# Fitting a minibinder to a Clostridiaceae major tail protein

The surface that the binder covered on the major tail protein from Clostridiaceae was a patch of strands and loops, with nonpolar side chains near its middle and charged ones around them. The binder, an 86-residue miniprotein, laid a long helix across this patch and brought its first strand alongside.

Target sequence: MAMQVFPTVNVDKLYVAKIQENSKGVESFDTPRYLPGVRSIGLKVSINSEPFYAEGVKWDSDESLESVEAEIDIVDITAEDEAYILGHELAEGGGVIYNENDKAPEVAMLFRAKKSNKKFRYMTLFRGKFVDSDEDYQQKEGKANFQTRKLVGTFAPLKSNGMWKHKKDEEEGATDNWFTSVIIPTKKTTGLSE

Starting binder: SRRVEYEDELNGEPVTITYDLDNDRIYVRMGDNEYVADREGREKVSRPDSDRSRRSLRLLKRLALAYYDILKAQAEQEEEERRRRQ

Structure prediction before any mutation:
Amino acid sequence: MAMQVFPTVNVDKLYVAKIQENSKGVESFDTPRYLPGVRSIGLKVSINSEPFYAEGVKWDSDESLESVEAEIDIVDITAEDEAYILGHELAEGGGVIYNENDKAPEVAMLFRAKKSNKKFRYMTLFRGKFVDSDEDYQQKEGKANFQTRKLVGTFAPLKSNGMWKHKKDEEEGATDNWFTSVIIPTKKTTGLSE
Amino acid sequence: SRRVEYEDELNGEPVTITYDLDNDRIYVRMGDNEYVADREGREKVSRPDSDRSRRSLRLLKRLALAYYDILKAQAEQEEEERRRRQ
């Protein structure tokens, strides 16, 4: 458990965008914010497989994606980036304030990873929250020192449509315009109506 | 080798997920059940012999779909790193 290694890839650009939800429950996204210093991302998938029972007979539950844990390695996170991702406040004279009731915002995470052919694969995980770890708190109290941190986030499908991930390769036309906004993709249709 | 393995659990049962770069296949094994798929989506599964086996195979398929992209990317990056080190 302590040494569980998630499937991990190196990444060279990673952005996060806060999620807004209107009164109808429709999700929208703020402009993505670049996070410098991210080196890699590890992903662990959890699938809902919990059965339920009716009249002593075991029934299958809905078998769906429950969550994805994302672990990012980041070097020298700034106070501003930390406050943005983890829902902390910035102090007037500098630094990060940790309040008892701080609540991390929901975010989309957008990144690219280089493939063996030197082209990039672009990916978005649509809805998650990051949390502090015990290690991160202890090192942050050390302050002023450069440090490598692990941020852990839990990601889930969008409430409005159930999408959890979008992947597009450079060969399919993906470019760094991926990072200008979070776009929920449109499903490909059958061309019956030519 | 040109395989990447990840060991996990599903409801307390061990699950092994393997991606093989040489044939672009993902393997998900739990107990007697194995789900296998390739890049074109051609699937091979152990013969189901009960409703329990069919339910298990659906779970293994979901794991395969969820892990394919990340394990393939990991395998590609590890192979590229190995070539650079020679």

Nothing here was measured in a laboratory: all structures and effects on binding were computed predictions. Each step made one or more swaps in the current lead, the best design up to that point.

## Step 1: p.Arg62Ile

Arg62, on the binder's helix, lay against target Ile47 and Glu63 and hydrogen-bonded to the Glu63 backbone. Replacing it with isoleucine was predicted to help binding, and the variant became the current lead.

Ile62 gave up the hydrogen bond but kept both neighbours and also reached target Ser64. A compact, branched hydrocarbon probably suited the spot beside Ile47 better than a long, flexible, charged chain.

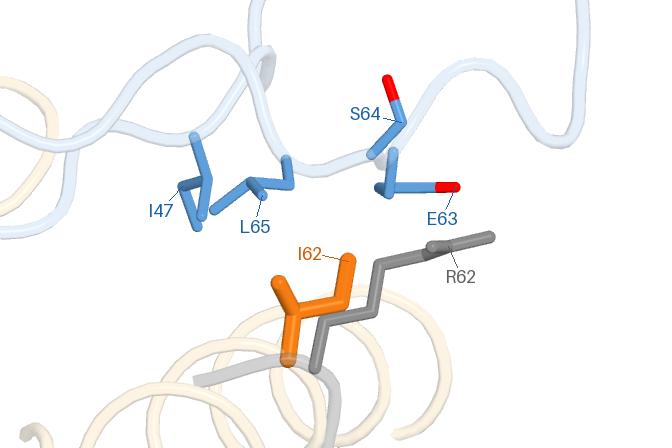
The p.Arg62Ile swap near target Ile47, Glu63, Ser64 and Leu65, with the old side chain in gray, the new one in orange and target residues in blue. The close-ups each come from a single predicted structure, whose polar contacts are dashed; the text goes by what most predictions agree on, which may be fewer bonds.

## Step 2: p.Glu9Asp, p.Arg58Met and p.Lys72Tyr

Binder Glu9, on the first strand, touched target Met1. On the helix, Arg58 formed salt bridges with target Asp60 and Glu63, while Lys72 sat near the like charge of target Arg121. With these three swaps, the current lead remained the better predicted binder and was kept.

Asp9 had no stable partner, Met58 rested on target Ser61, and Tyr72 lay against Arg121. Losing the salt bridges and the Met1 contact may have outweighed any relief of repulsion, although the swaps could not be judged separately.

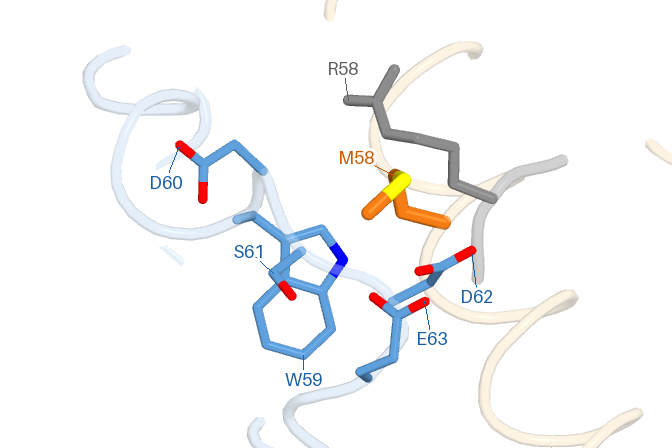
The p.Arg58Met swap beside target Trp59, Asp60, Ser61, Asp62 and Glu63.

## Step 3: p.Glu7Tyr, p.Tyr67Trp and p.Ile70Met

Binder Glu7, on the first strand, only grazed target Gln4. On the helix, Tyr67 contacted target Pro7, Lys44 and Val45 and hydrogen-bonded to the Val45 backbone, while Ile70 nestled among target Pro7, Val9 and Leu43. Edited at all three positions, the binder was expected to bind far less strongly, and the swaps were dropped.

The variant could not be placed reliably on the target, so its contacts were unknown. Tryptophan is bulkier than tyrosine and lacks its hydroxyl, and methionine lacks isoleucine's branching. Either might have spoiled a close central fit, but none of the three swaps was tested alone.

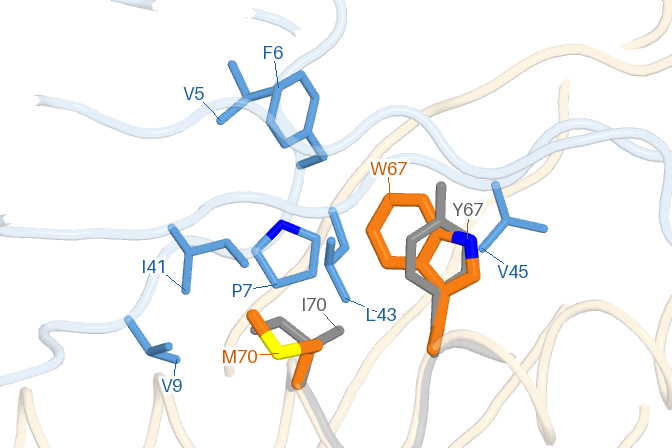
The p.Ile70Met and p.Tyr67Trp swaps with target Val5, Phe6, Pro7, Val9, Ile41, Leu43 and Val45.

## Step 4: p.Glu9Met

This step changed only binder Glu9, the strand residue touching target Met1. The swap hurt predicted binding and was not kept.

Met9 found no lasting contact, and binder Gln77 lost its packing against target Val9, though binder Tyr6 gained target Val5. Both aspartate and methionine had now failed to hold Met1, which suggested that glutamate's combination of reach and charge suited this position.

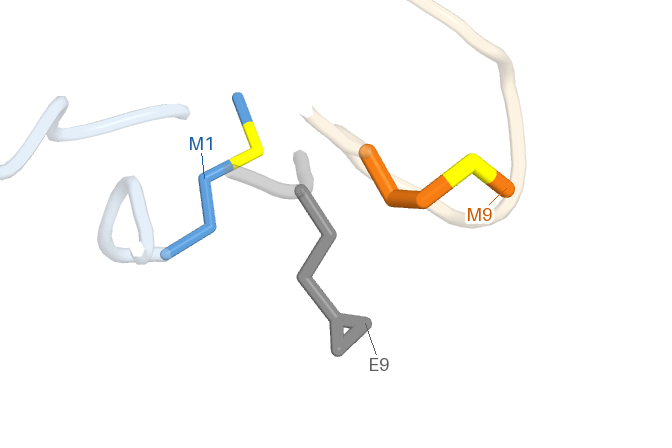
The p.Glu9Met swap and target Met1.

## Step 5: p.Glu76Met

Binder Glu76, farther along the helix, rested on target Lys115 and Ser116. With methionine there, the current lead was by far the better predicted binder, and it stayed in place.

Met76 touched the same residues, and binder Asp69 even gained a salt bridge with target Arg121, so the contacts did not explain the drop. Possibly the lost negative charge mattered in a region where binder Lys72 still faced a basic surface.

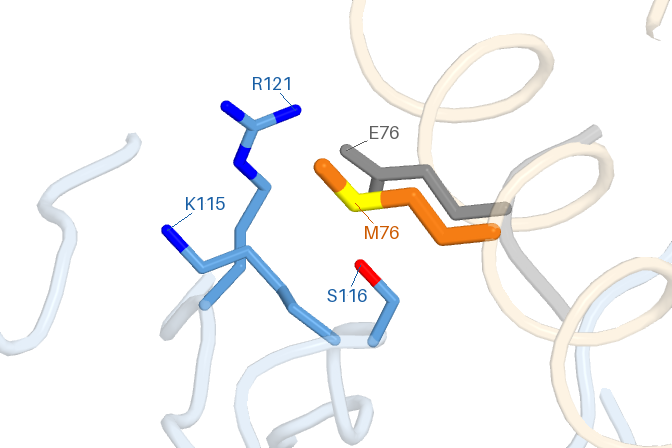
The p.Glu76Met swap near target Lys115, Ser116 and Arg121.

## Step 6: p.Ala66Trp and p.Ile70Leu

In the middle of the binder's helix, Ala66 touched target Val45 and Trp164, and Ile70 sat on target Pro7, Val9 and Leu43. Carrying both swaps, the binder was predicted to bind much less strongly, and neither was retained.

Leu70 kept the same partners, while Trp66 spread onto target Leu65, Val68 and Lys165 as well. However, binder Leu59 and Ile62 both lost target Glu63, and Ile62 also lost Ser64. The large ring may have propped the helix away from the surface, though the changed branching at position 70 could have contributed.

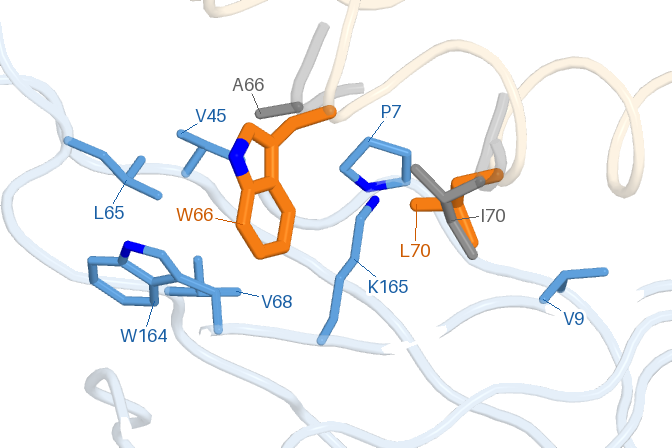
The p.Ala66Trp and p.Ile70Leu swaps among target Pro7, Val9, Val45, Leu65, Val68, Trp164 and Lys165.

## Step 7: p.Leu59Gln, p.Ala66Gly and p.Ala73Leu

Along the binder's helix, Leu59 contacted target Ile47, Ser49 and Glu63, Ala66 met target Val45 and Trp164, and Ala73 touched target Val9. Together, the swaps helped predicted binding, and all three entered the current lead.

Gln59 hydrogen-bonded to Ser49 and stayed against Glu63, Gly66 only brushed the surface, and Leu73 extended from Val9 to target Ala113 and Arg121. Leucine plausibly filled space that alanine had left empty, while glycine may have let the helix lie close. The benefit could be assigned only to the group.

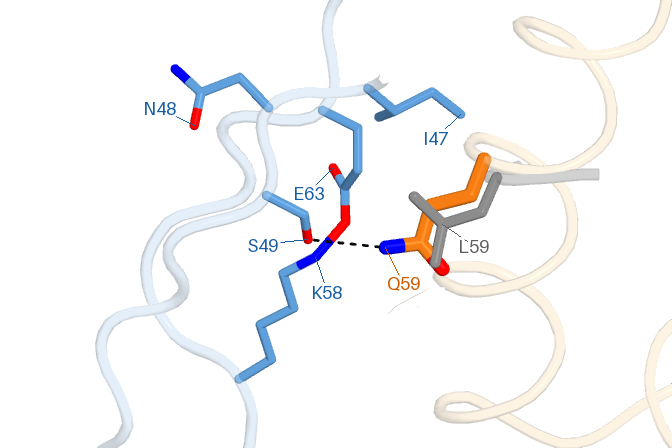
The p.Leu59Gln swap with target Ile47, Asn48, Ser49, Lys58 and Glu63.

## Step 8: p.Lys72Gln and p.Glu76Met

On the binder's helix, Lys72 still stood near the positive charge of target Arg121, and Glu76 lay on target Lys115 and Ser116. Once both were swapped, the current lead was outperformed in predicted binding, and the new design replaced it.

Gln72 hydrogen-bonded to Arg121, as did the backbone of binder Asp69. Met76 kept the old contacts, and binder Glu80 settled against Ser116. Turning a repulsion into a hydrogen bond was a likely advantage, and removing a positive and a negative charge together preserved the binder's net charge. That might explain why methionine fared differently than in step 5, although the swaps from step 7 had also changed its surroundings.

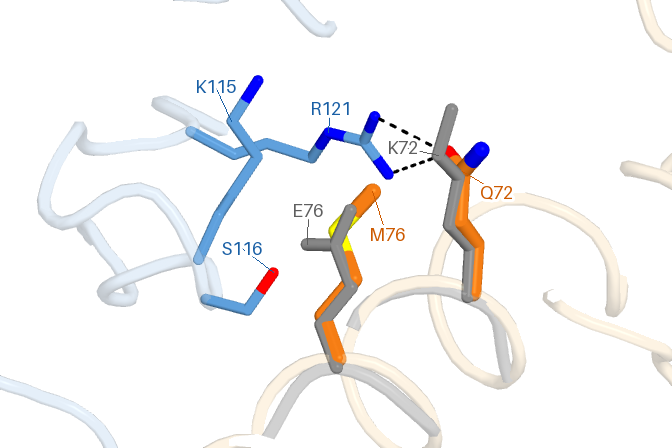
The p.Glu76Met and p.Lys72Gln swaps near target Lys115, Ser116 and Arg121.

## Step 9: p.Tyr6His

Tyr6, on the binder's first strand, leaned on target Phe6 and Pro7. With histidine instead, the binder was expected to bind about as strongly, so the current lead was unchanged.

His6 kept Pro7 and traded Phe6 for a hydrogen bond to the backbone of target Val5, while binder Glu80 slipped off target Ser116. The gains and losses apparently balanced.

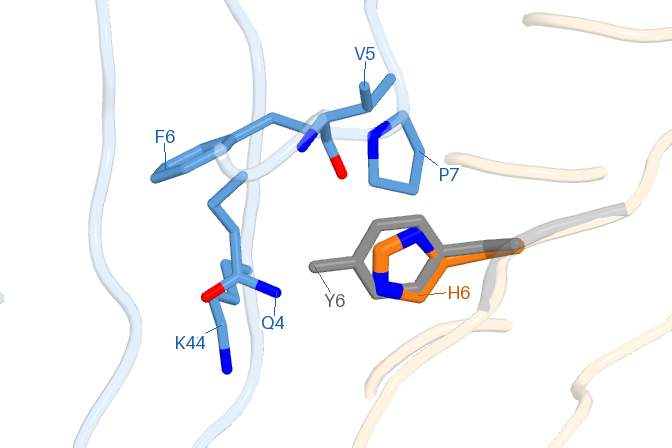
The p.Tyr6His swap beside target Gln4, Val5, Phe6, Pro7 and Lys44.

## Step 10: p.Ser56Leu

Binder Ser56, early in the helix, had no consistent contact with the target. Leucine there made no appreciable difference to predicted binding and was not adopted.

Leu56 found no stable partner either. Added hydrophobic bulk presumably offered little without a surface to bury it against.

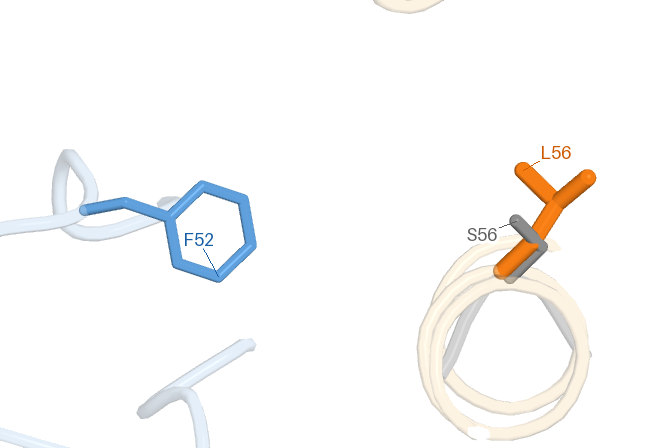
The p.Ser56Leu swap and target Phe52.

## Step 11: p.Tyr6His, p.Met30Gln and p.Gln74Leu

Binder Tyr6 lay on target Phe6 and Pro7, Met30 on the third strand had no regular target partner, and Gln74 on the helix skimmed target Pro7, Thr8 and Val9. With all three swapped, the current lead was roughly matched in predicted binding and kept its place.

His6 touched only Pro7, Gln30 stayed out of the interface, and Leu74 packed against Pro7 and Val9. The new nonpolar contact may have been too peripheral to matter, or merely offset the loss of Phe6.

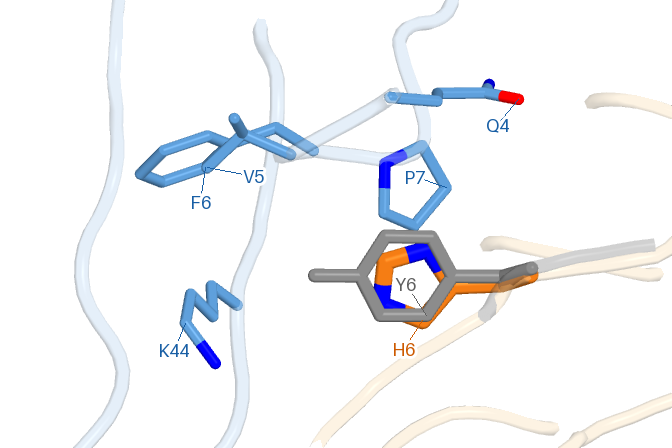
The p.Tyr6His swap with target Gln4, Val5, Phe6, Pro7 and Lys44.

## Step 12: p.Tyr6Val

Here binder Tyr6, the strand residue against target Phe6 and Pro7, gave way to valine. The binder was predicted to bind about as strongly as before, and tyrosine was retained.

Val6 contacted target Gln4, Val5 and Pro7, and binder Glu5, Glu7 and Gln74 formed hydrogen bonds with Gln4. The target's N-terminal loop seemed able to accommodate different side chains, provided perhaps that Pro7 stayed covered.

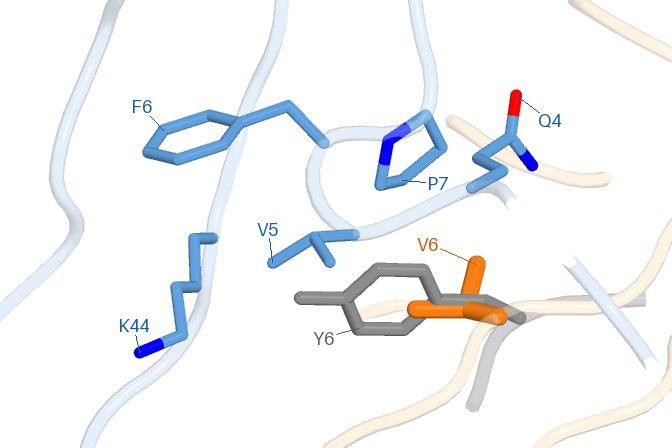
The p.Tyr6Val swap near target Gln4, Val5, Phe6, Pro7 and Lys44.

## Step 13: p.Glu7Ala and p.Leu73Gln

On the binder's strand, Glu7 hydrogen-bonded through its backbone to target Gln4. On the helix, Leu73 fitted against target Val9, Ala113, Lys115 and Arg121. This pair of swaps greatly hurt predicted binding and was discarded.

Ala7 preserved the backbone bond. Gln73 kept Val9 and Ala113 and hydrogen-bonded to the backbone of target Lys114, but lost Lys115 and Arg121, while binder Gln59 lost contact with target Ile47. Placing a polar amide in a largely nonpolar niche was the likelier cause, though an effect of removing the Glu7 charge could not be excluded.

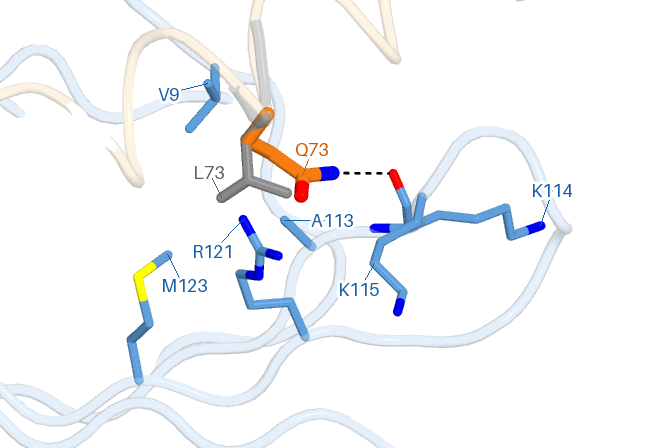
The p.Leu73Gln swap among target Val9, Ala113, Lys114, Lys115, Arg121 and Met123.

## Step 14: p.Asp8Gln and p.Glu40Asp

Binder Asp8, on the first strand, formed a salt bridge with target Lys44, whereas Glu40, in a loop, made no persistent target contact. After both swaps, the variant and the current lead were about level in predicted binding, and the current lead was kept.

Gln8 exchanged the salt bridge for a hydrogen bond to the backbone of target Val45, and Asp40 remained unengaged. One polar link could apparently stand in for another here.

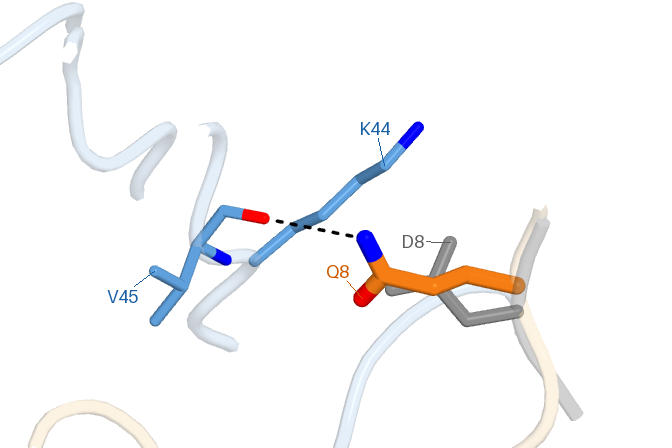
The p.Asp8Gln swap beside target Lys44 and Val45.

## Step 15: p.Tyr6His and p.Gln74Leu

Binder Tyr6 rested on target Phe6 and Pro7, and Gln74 lightly touched target Pro7, Thr8 and Val9. Swapped at these two positions, the binder was expected to bind about equally well, and the current lead stood.

His6 touched Pro7 and hydrogen-bonded to the backbone of target Val5, while Leu74 contacted Val9. Read alongside steps 9 and 11, this suggested that neither Leu74 nor Gln30 made much difference.

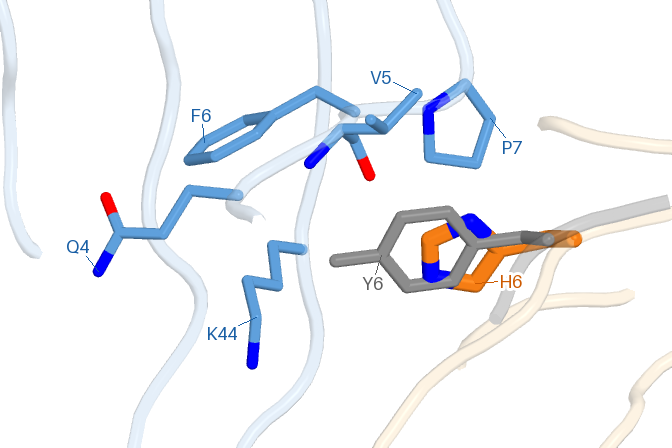
The p.Tyr6His swap alongside target Gln4, Val5, Phe6, Pro7 and Lys44.

## The resulting design

The best design overall came from step 8 and carried p.Leu59Gln, p.Arg62Ile, p.Ala66Gly, p.Lys72Gln, p.Ala73Leu and p.Glu76Met. It was predicted to bind far better than the starting binder, with a confidently modelled interface.

Final binder: SRRVEYEDELNGEPVTITYDLDNDRIYVRMGDNEYVADREGREKVSRPDSDRSRRSLRQLKILALGYYDILQLQAMQEEEERRRRQ

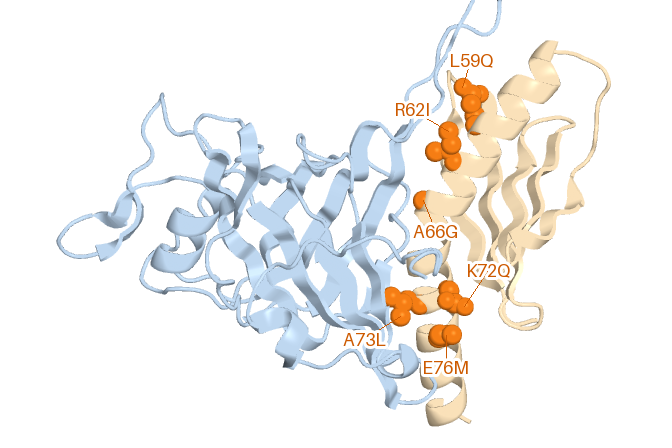
The whole final complex, with the target in pale blue, the binder in pale orange and the side chains that differ from the start as orange spheres.

## What this target wants from a binder

The predictions favored a helix presenting closely fitted, largely nonpolar side chains. Binder Ile62 and Leu63 covered target Ile47, Tyr67 and Ile70 covered the area around target Pro7, Leu43 and Val45, and Leu73 lay on target Val9 and Ala113. The better designs had a very small residue at binder position 66.

Around this core, they favored complementary polar groups: binder Arg58 against target Glu63, Asp69 against target Arg121, Lys165 and Lys167, and a neutral hydrogen-bonding residue at position 72 beside Arg121. Binder Glu9 was best left alone, while positions 6, 8, 30, 40, 56 and 74 tolerated the swaps tried.

The changes to avoid, mostly inferred from combined swaps, were added bulk at binder positions 66 and 67, reshaping of Ile70, a polar side chain at 73, and loss of the negative charge at 76 while lysine remained at 72.